# Side-chain requirements of a minibinder against an ASCH domain protein

## The starting design

The starting design is a helical minibinder of 64 residues, directed against an ASCH domain-containing protein from Bacteroidales. All structures and binding effects described here come from modelling, and none is an experimental observation.

Target sequence: MTTQEKEKTVVITLAKKFFAKHISSGKNTNFRKHLEEGRKIHTIRSNYDMWSHDINKINNGGYVLSIRQWQDKPYRSRQEEIKRLSKVGYERITMEYNPDTKEIKAIINGRQYLDVRKIAENDGLRWEDFTDWFFGQGMKKTLFQGIIIHFTDFRYQR

Starting binder sequence: MDVPDVLEENEELLRFGYVEELAKILKKKFGKKAIKELEELIEKEEDRELKDEFKKIKEKIINS

The binder's first helix runs from a target loop bearing Lys73, Pro74, Tyr75 and Arg76, past Phe19 and Lys21, to a hydrophobic patch around Trp133, Phe134, Met139 and Phe144. Its third and fourth helices also touch the target's Tyr75, and the loop between them lies against the strand carrying Val11 and Thr13. The start of the fourth helix meets the target's Met50 and Trp51.

Each round makes one or two substitutions in the baseline, the best design so far, and is judged against it.

## The first and fourth helices

The first round makes the substitution E12F. In the binder's first helix, Glu12 lies against the target's Phe19, Lys21 and Met139 and forms a salt bridge with Lys21. Predicted binding is about the same, and the baseline stands. Phe12 touches the same residues without the salt bridge, so added nonpolar surface may roughly compensate for the lost charge pair.

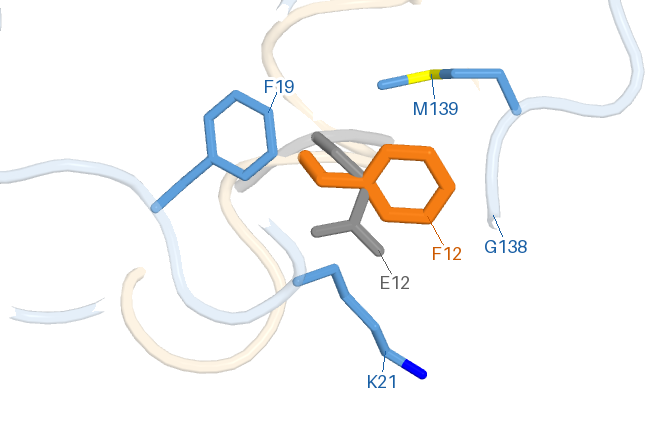
E12F beside the target's Phe19, Lys21 and Met139, with the old side chain in gray, the new one in orange and target residues in blue. The close-ups each come from a single predicted structure, whose polar contacts are dashed; some don't hold up in repeat predictions, and the text doesn't count them.

Round 2 turns to the fourth helix with E49T. The binder's Glu49 pairs with the target's Arg45, rests on Met50 and Trp51, and hydrogen-bonds to Trp51. The modelled interface deteriorates sharply, and Glu49 stays. Threonine retains only the hydrogen bond, and is probably too short to cover the methionine and tryptophan.

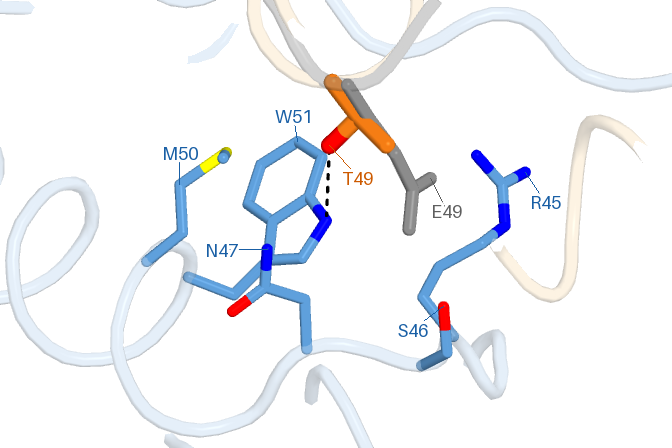
E49T with the target's Arg45, Met50 and Trp51.

F16H, in round 3, replaces a first-helix ring that sits among the target's Trp133, Phe134, Met139 and Phe144. This variant is predicted to bind worse and is dropped. His16 gains a hydrogen bond to the backbone of Trp133 but packs only against Met139. A smaller, more polar ring appears to be a poor match for this aromatic patch.

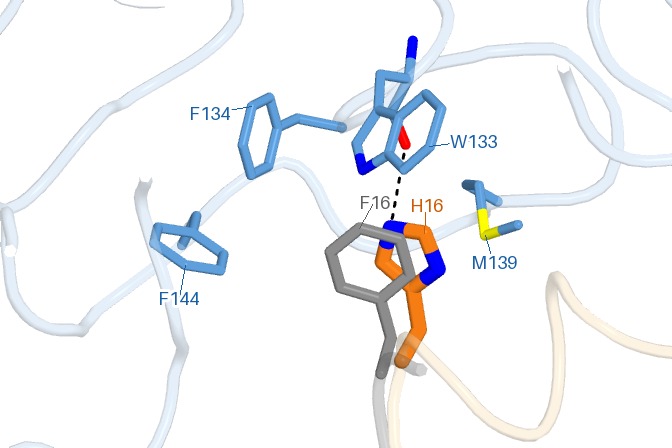
F16H among the target's Trp133, Phe134, Met139 and Phe144.

Round 4 makes R15M one position earlier. The binder's Arg15 leans on the target's Trp133, with its positive charge close to that of the target's Arg45. Here the modelled interface improves, and R15M enters the baseline. Met15 keeps the contact with Trp133 and adds one with Phe19. The gain plausibly comes from removing electrostatic repulsion while placing a flexible, nonpolar chain against both rings.

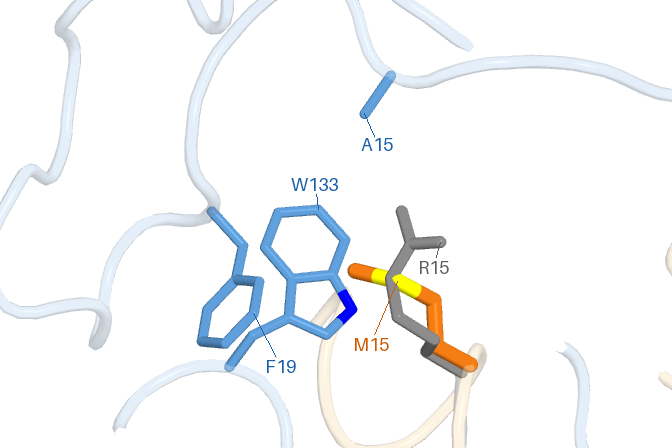
R15M with the target's Phe19 and Trp133.

## Around the target's Tyr75

Round 5 introduces E11Y in the first helix, where the binder's Glu11 touches the target's Phe19 and hydrogen-bonds to Tyr75. The design is predicted to bind far worse, so the baseline is retained. Tyr11 contacts Phe19 and Trp133 but gives up the hydrogen bond. The binder's Pro4, Leu7 and Glu8 also lose contacts with the target's Arg76, Tyr75 and Lys73, respectively, suggesting that the bulky ring displaces the start of the helix.

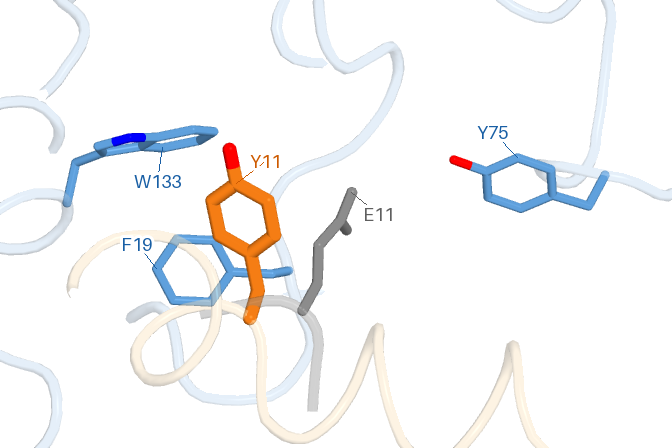
E11Y with the target's Phe19, Tyr75 and Trp133.

In round 6, L41V shortens a third-helix side chain that rests on the target's Tyr75. A large deterioration of the modelled interface follows, and leucine is kept. Val41 still touches Tyr75 and the binder's Glu45 gains contact with it, but the binder's Leu7 and Leu14 both lose theirs. Leu41 may therefore help hold the tyrosine where the first helix can also reach it.

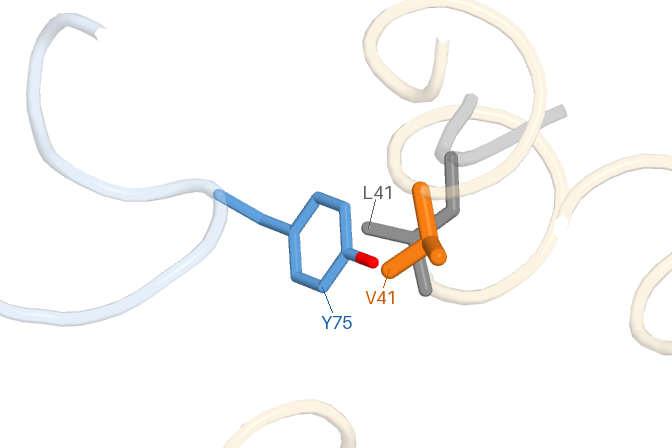
L41V next to the target's Tyr75.

## The Trp51 and Trp133 surfaces

Round 7 tries E49L, again replacing the binder glutamate that engages the target's Arg45, Met50 and Trp51. The variant is predicted to bind much worse and is discarded. Leu49 touches only Met50, so hydrophobic character alone is evidently insufficient. Like threonine, leucine fails to pack against Trp51, which may be the shared defect.

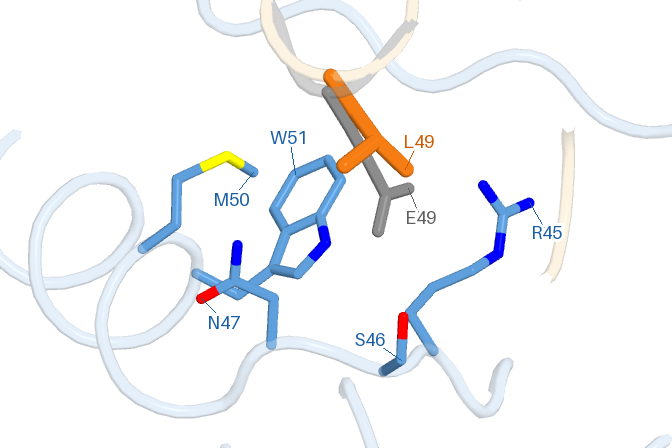
E49L with the target's Arg45, Met50 and Trp51.

F16Y, in round 8, adds a hydroxyl to the binder's Phe16, which in this baseline contacts the target's Trp133, Phe134, Met139, Lys141 and Phe144. The modelled interface deteriorates, leaving phenylalanine in place. Tyr16 hydrogen-bonds to the backbone of Trp133 and Phe134, but its packing is reduced to Phe134 and Met139. As with histidine, new polar bonds seem not to repay the loss of close fit against Trp133 and Phe144.

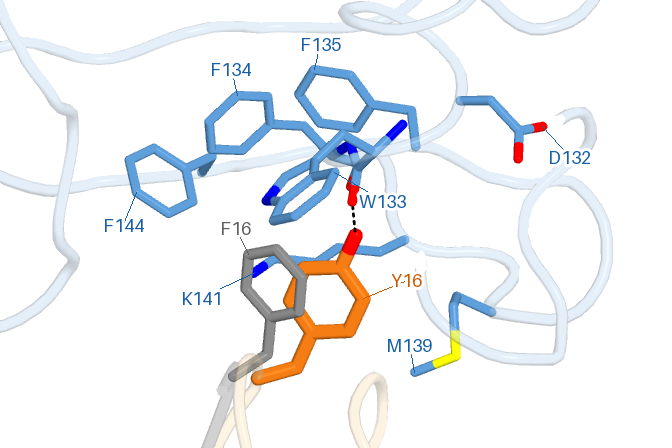
F16Y among the target's Trp133, Phe134, Met139, Lys141 and Phe144.

Round 9 makes E49Y, exchanging the binder glutamate that pairs with the target's Arg45 and lies on Met50 and Trp51. The design is predicted to bind better and becomes the baseline, now carrying R15M and E49Y. Tyr49 packs against the target's Asn47, Met50 and Trp51 and hydrogen-bonds to its Ser46, as does the backbone of the binder's Met15.

The salt bridge is thus dispensable. Across the variants at this position, what seems to count is reaching over both Met50 and Trp51 while offering a polar tip. Glutamate and tyrosine do both, and the ring supplies a broader surface.

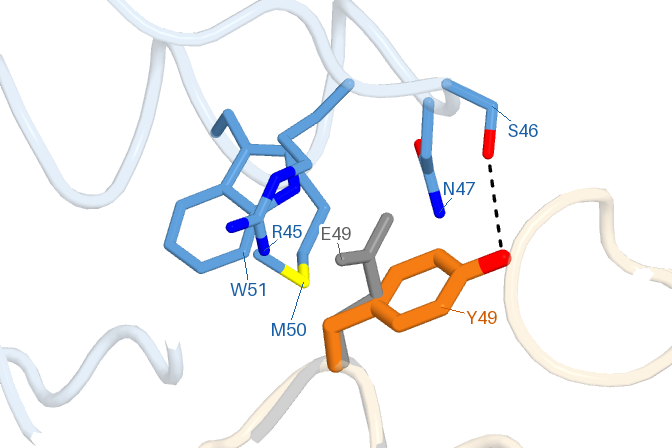
E49Y with the target's Ser46, Asn47, Met50 and Trp51.

## The connecting loop and the start of the first helix

Round 10 places E46N in the binder's loop between the third and fourth helices. Glu46 touches the target's Val11 and forms a salt bridge with Arg68. The prediction is essentially unchanged, and the substitution is not adopted. Asn46 keeps the Val11 contact without the salt bridge, which suggests that this charge pair contributes little.

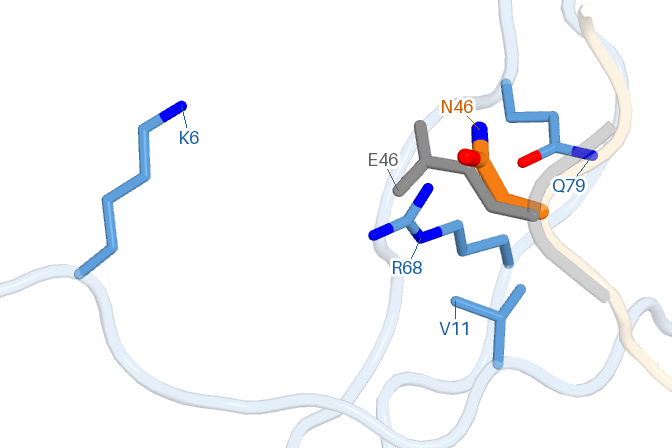
E46N with the target's Val11 and Arg68.

Round 11 combines E8D and L14F in the first helix. The binder's Glu8 pairs with the target's Lys73 and touches Pro74, while Leu14 rests on Tyr75. With both changes, the modelled interface deteriorates severely, and the pair is rejected. Asp8 keeps Pro74 but loses the salt bridge, and Phe14 still meets Tyr75. The binder's Asn10 and Glu11 lose their hydrogen bonds to the target's Lys21 and Tyr75. This round alone cannot apportion the damage.

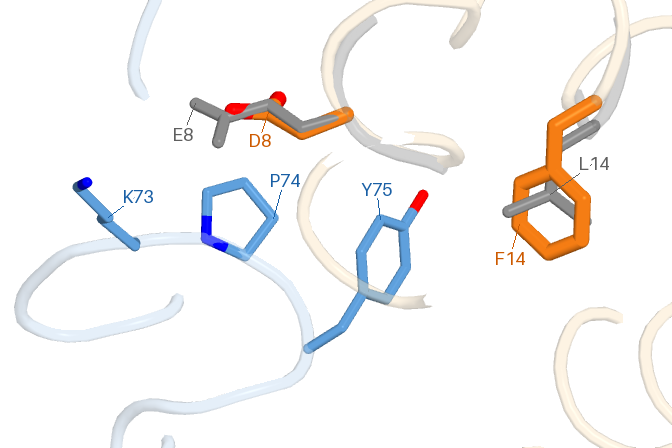
E8D and L14F beside the target's Lys73, Pro74 and Tyr75.

Round 12 makes E8D by itself, shortening the same binder glutamate beside the target's Lys73 and Pro74. Predicted binding holds about level, and the baseline remains. Asp8 touches Pro74 and Tyr75, and the salt bridge is again absent. The previous loss therefore points to L14F, alone or in combination with E8D. A phenyl ring may be too bulky for the space beside Tyr75.

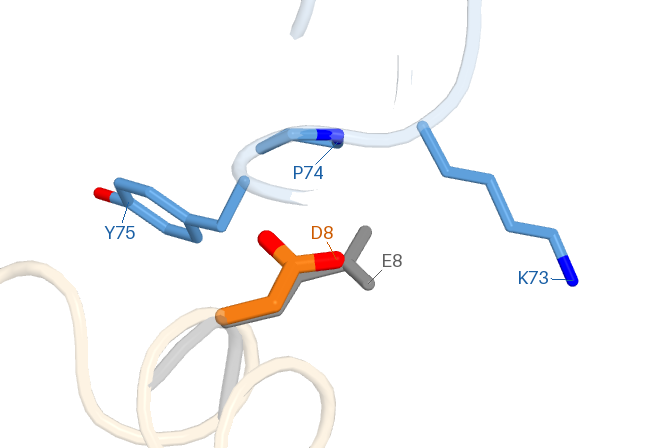
E8D beside the target's Lys73, Pro74 and Tyr75.

P4A and E45M arrive together in round 13. The binder's Pro4, early in the first helix, contacts the target's Tyr75 and Arg76, and its loop residue Glu45 hydrogen-bonds to Gln79. The modelled interface improves, and both join R15M and E49Y in the baseline.

Ala4 touches only Arg76, while Met45 packs against the target's Trp70 and Tyr75. The binder's Glu8 switches its salt bridge from Lys73 to Arg76, and its Leu13 gains contact with Met139. Methionine is a natural partner for aromatic rings, and alanine may let the helix settle differently, but neither substitution is tested alone, so the credit cannot be assigned.

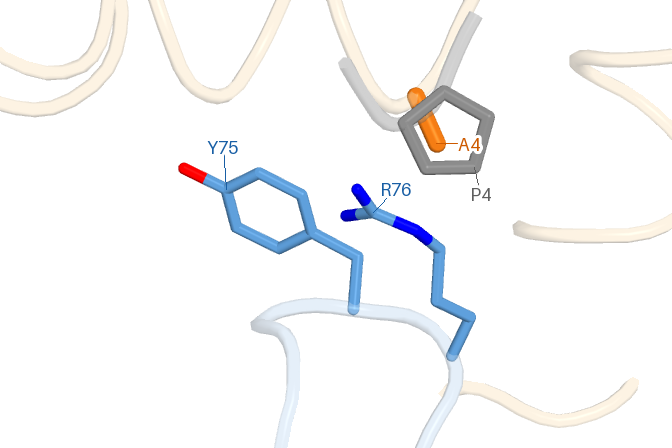
P4A with the target's Tyr75 and Arg76.

## The margins of the interface

Round 14 pairs A4R with D52Y. The binder's Ala4 touches the target's Arg76, and Asp52, in the fourth helix, only grazes Met50. This design is predicted to bind worse, and neither change is kept. Arg4 contacts Tyr75 and Arg76 and hydrogen-bonds to the Tyr75 backbone, while Tyr52 lies on Met50. However, the binder's Glu11 and Leu13 lose contact with Phe19 and Met139. A shift of the first helix could outweigh the local gains, though either substitution might be responsible.

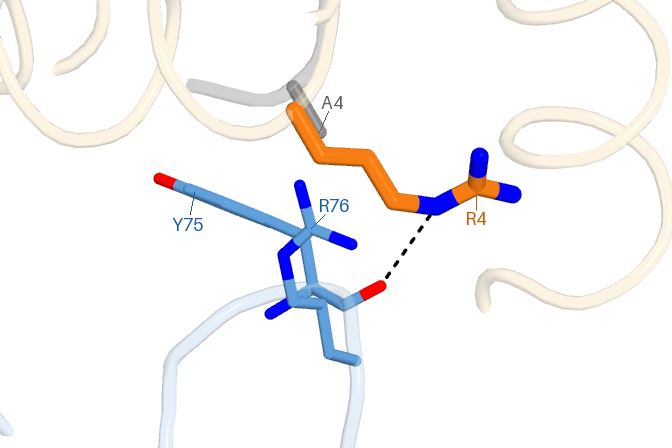
A4R with the target's Tyr75 and Arg76.

K44T, in round 15, alters a residue in the binder's third helix that has no persistent contact with the target. The modelled interface is effectively unchanged, and the baseline stands. Thr44 makes no lasting contact either, consistent with a position outside the binding surface.

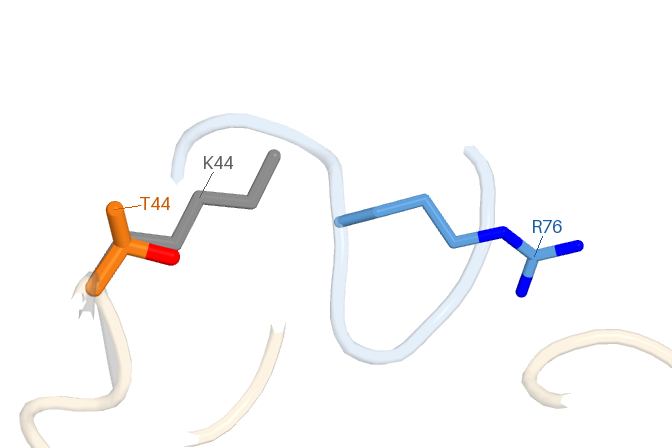
K44T, shown with the target's Arg76.

## The Phe19, Met139 and Thr13 contacts

Round 16 makes E11M. In the present baseline, the binder's Glu11 touches only the target's Phe19. The variant is predicted to bind about equally well and is not carried forward. Met11 preserves that contact. Taken with E11Y, this suggests that the position accepts a slender, flexible chain, charged or not, more readily than a rigid ring.

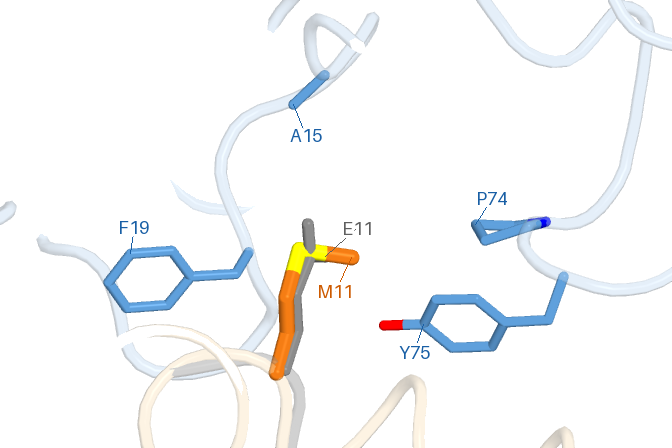
E11M with the target's Phe19 and Tyr75.

Round 17 changes two binder loop residues through Y18Q and D47V. Tyr18 lies on the target's Met139, and Asp47 touches Val11 and hydrogen-bonds to both the side chain and the backbone of Thr13. The modelled interface deteriorates greatly, so both are discarded. Gln18 only brushes Met139 and Lys141. Val47 packs against Val11 and Trp70 but has no polar side chain to offer Thr13. The lost hydrogen bonds, the weakened packing on Met139, or both could account for the result.

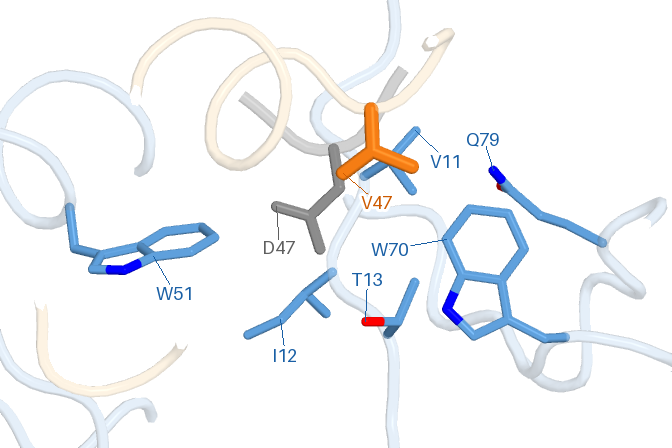
D47V with the target's Val11, Thr13 and Trp70.

## The resulting design

The best design overall is that of round 13, carrying P4A, R15M, E45M and E49Y. It is predicted to bind far better than the starting design, and its interface is modelled with confidence.

Final binder sequence: MDVADVLEENEELLMFGYVEELAKILKKKFGKKAIKELEELIEKMEDRYLKDEFKKIKEKIINS

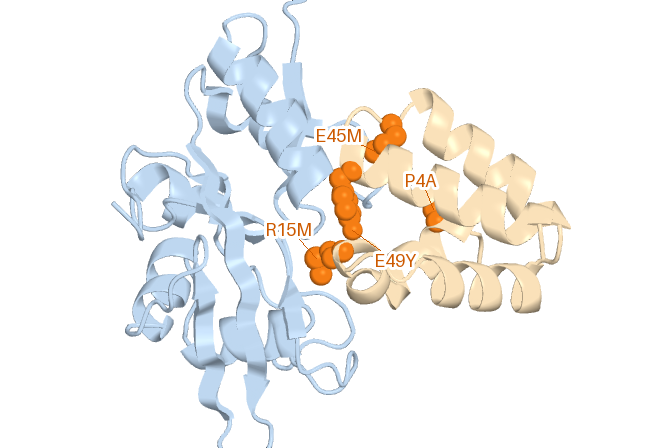
The whole final complex, with the target in pale blue, the binder in pale orange and the side chains that differ from the start as orange spheres.

## What the target asks of a binder

The predictions favor close packing on the target's aromatic and methionine side chains. At the Trp133 patch, they prefer phenylalanine at binder position 16 over more polar rings, and an uncharged methionine at 15 over an arginine that approaches the target's Arg45. Over the target's Met50 and Trp51, binder position 49 does best with tyrosine, which combines reach, a broad face and a polar tip, and poorly with threonine or leucine.

Around the target's Tyr75, side-chain size appears critical. The predictions favor leucine at binder position 41, probably leucine at 14, and a slender chain at 11. Methionine at 45 and alanine at 4 are supported only as a pair. Likewise, the binder's Asp47, which bonds to the target's Thr13, and Tyr18, which covers Met139, are best retained, although their separate contributions are unresolved.

The salt bridges from binder positions 8, 12 and 46 can each be given up with little predicted effect, and position 44 tolerates threonine. The changes to avoid are those that trade hydrophobic fit for an extra hydrogen bond, or that add bulk along the first helix at the expense of its neighboring contacts.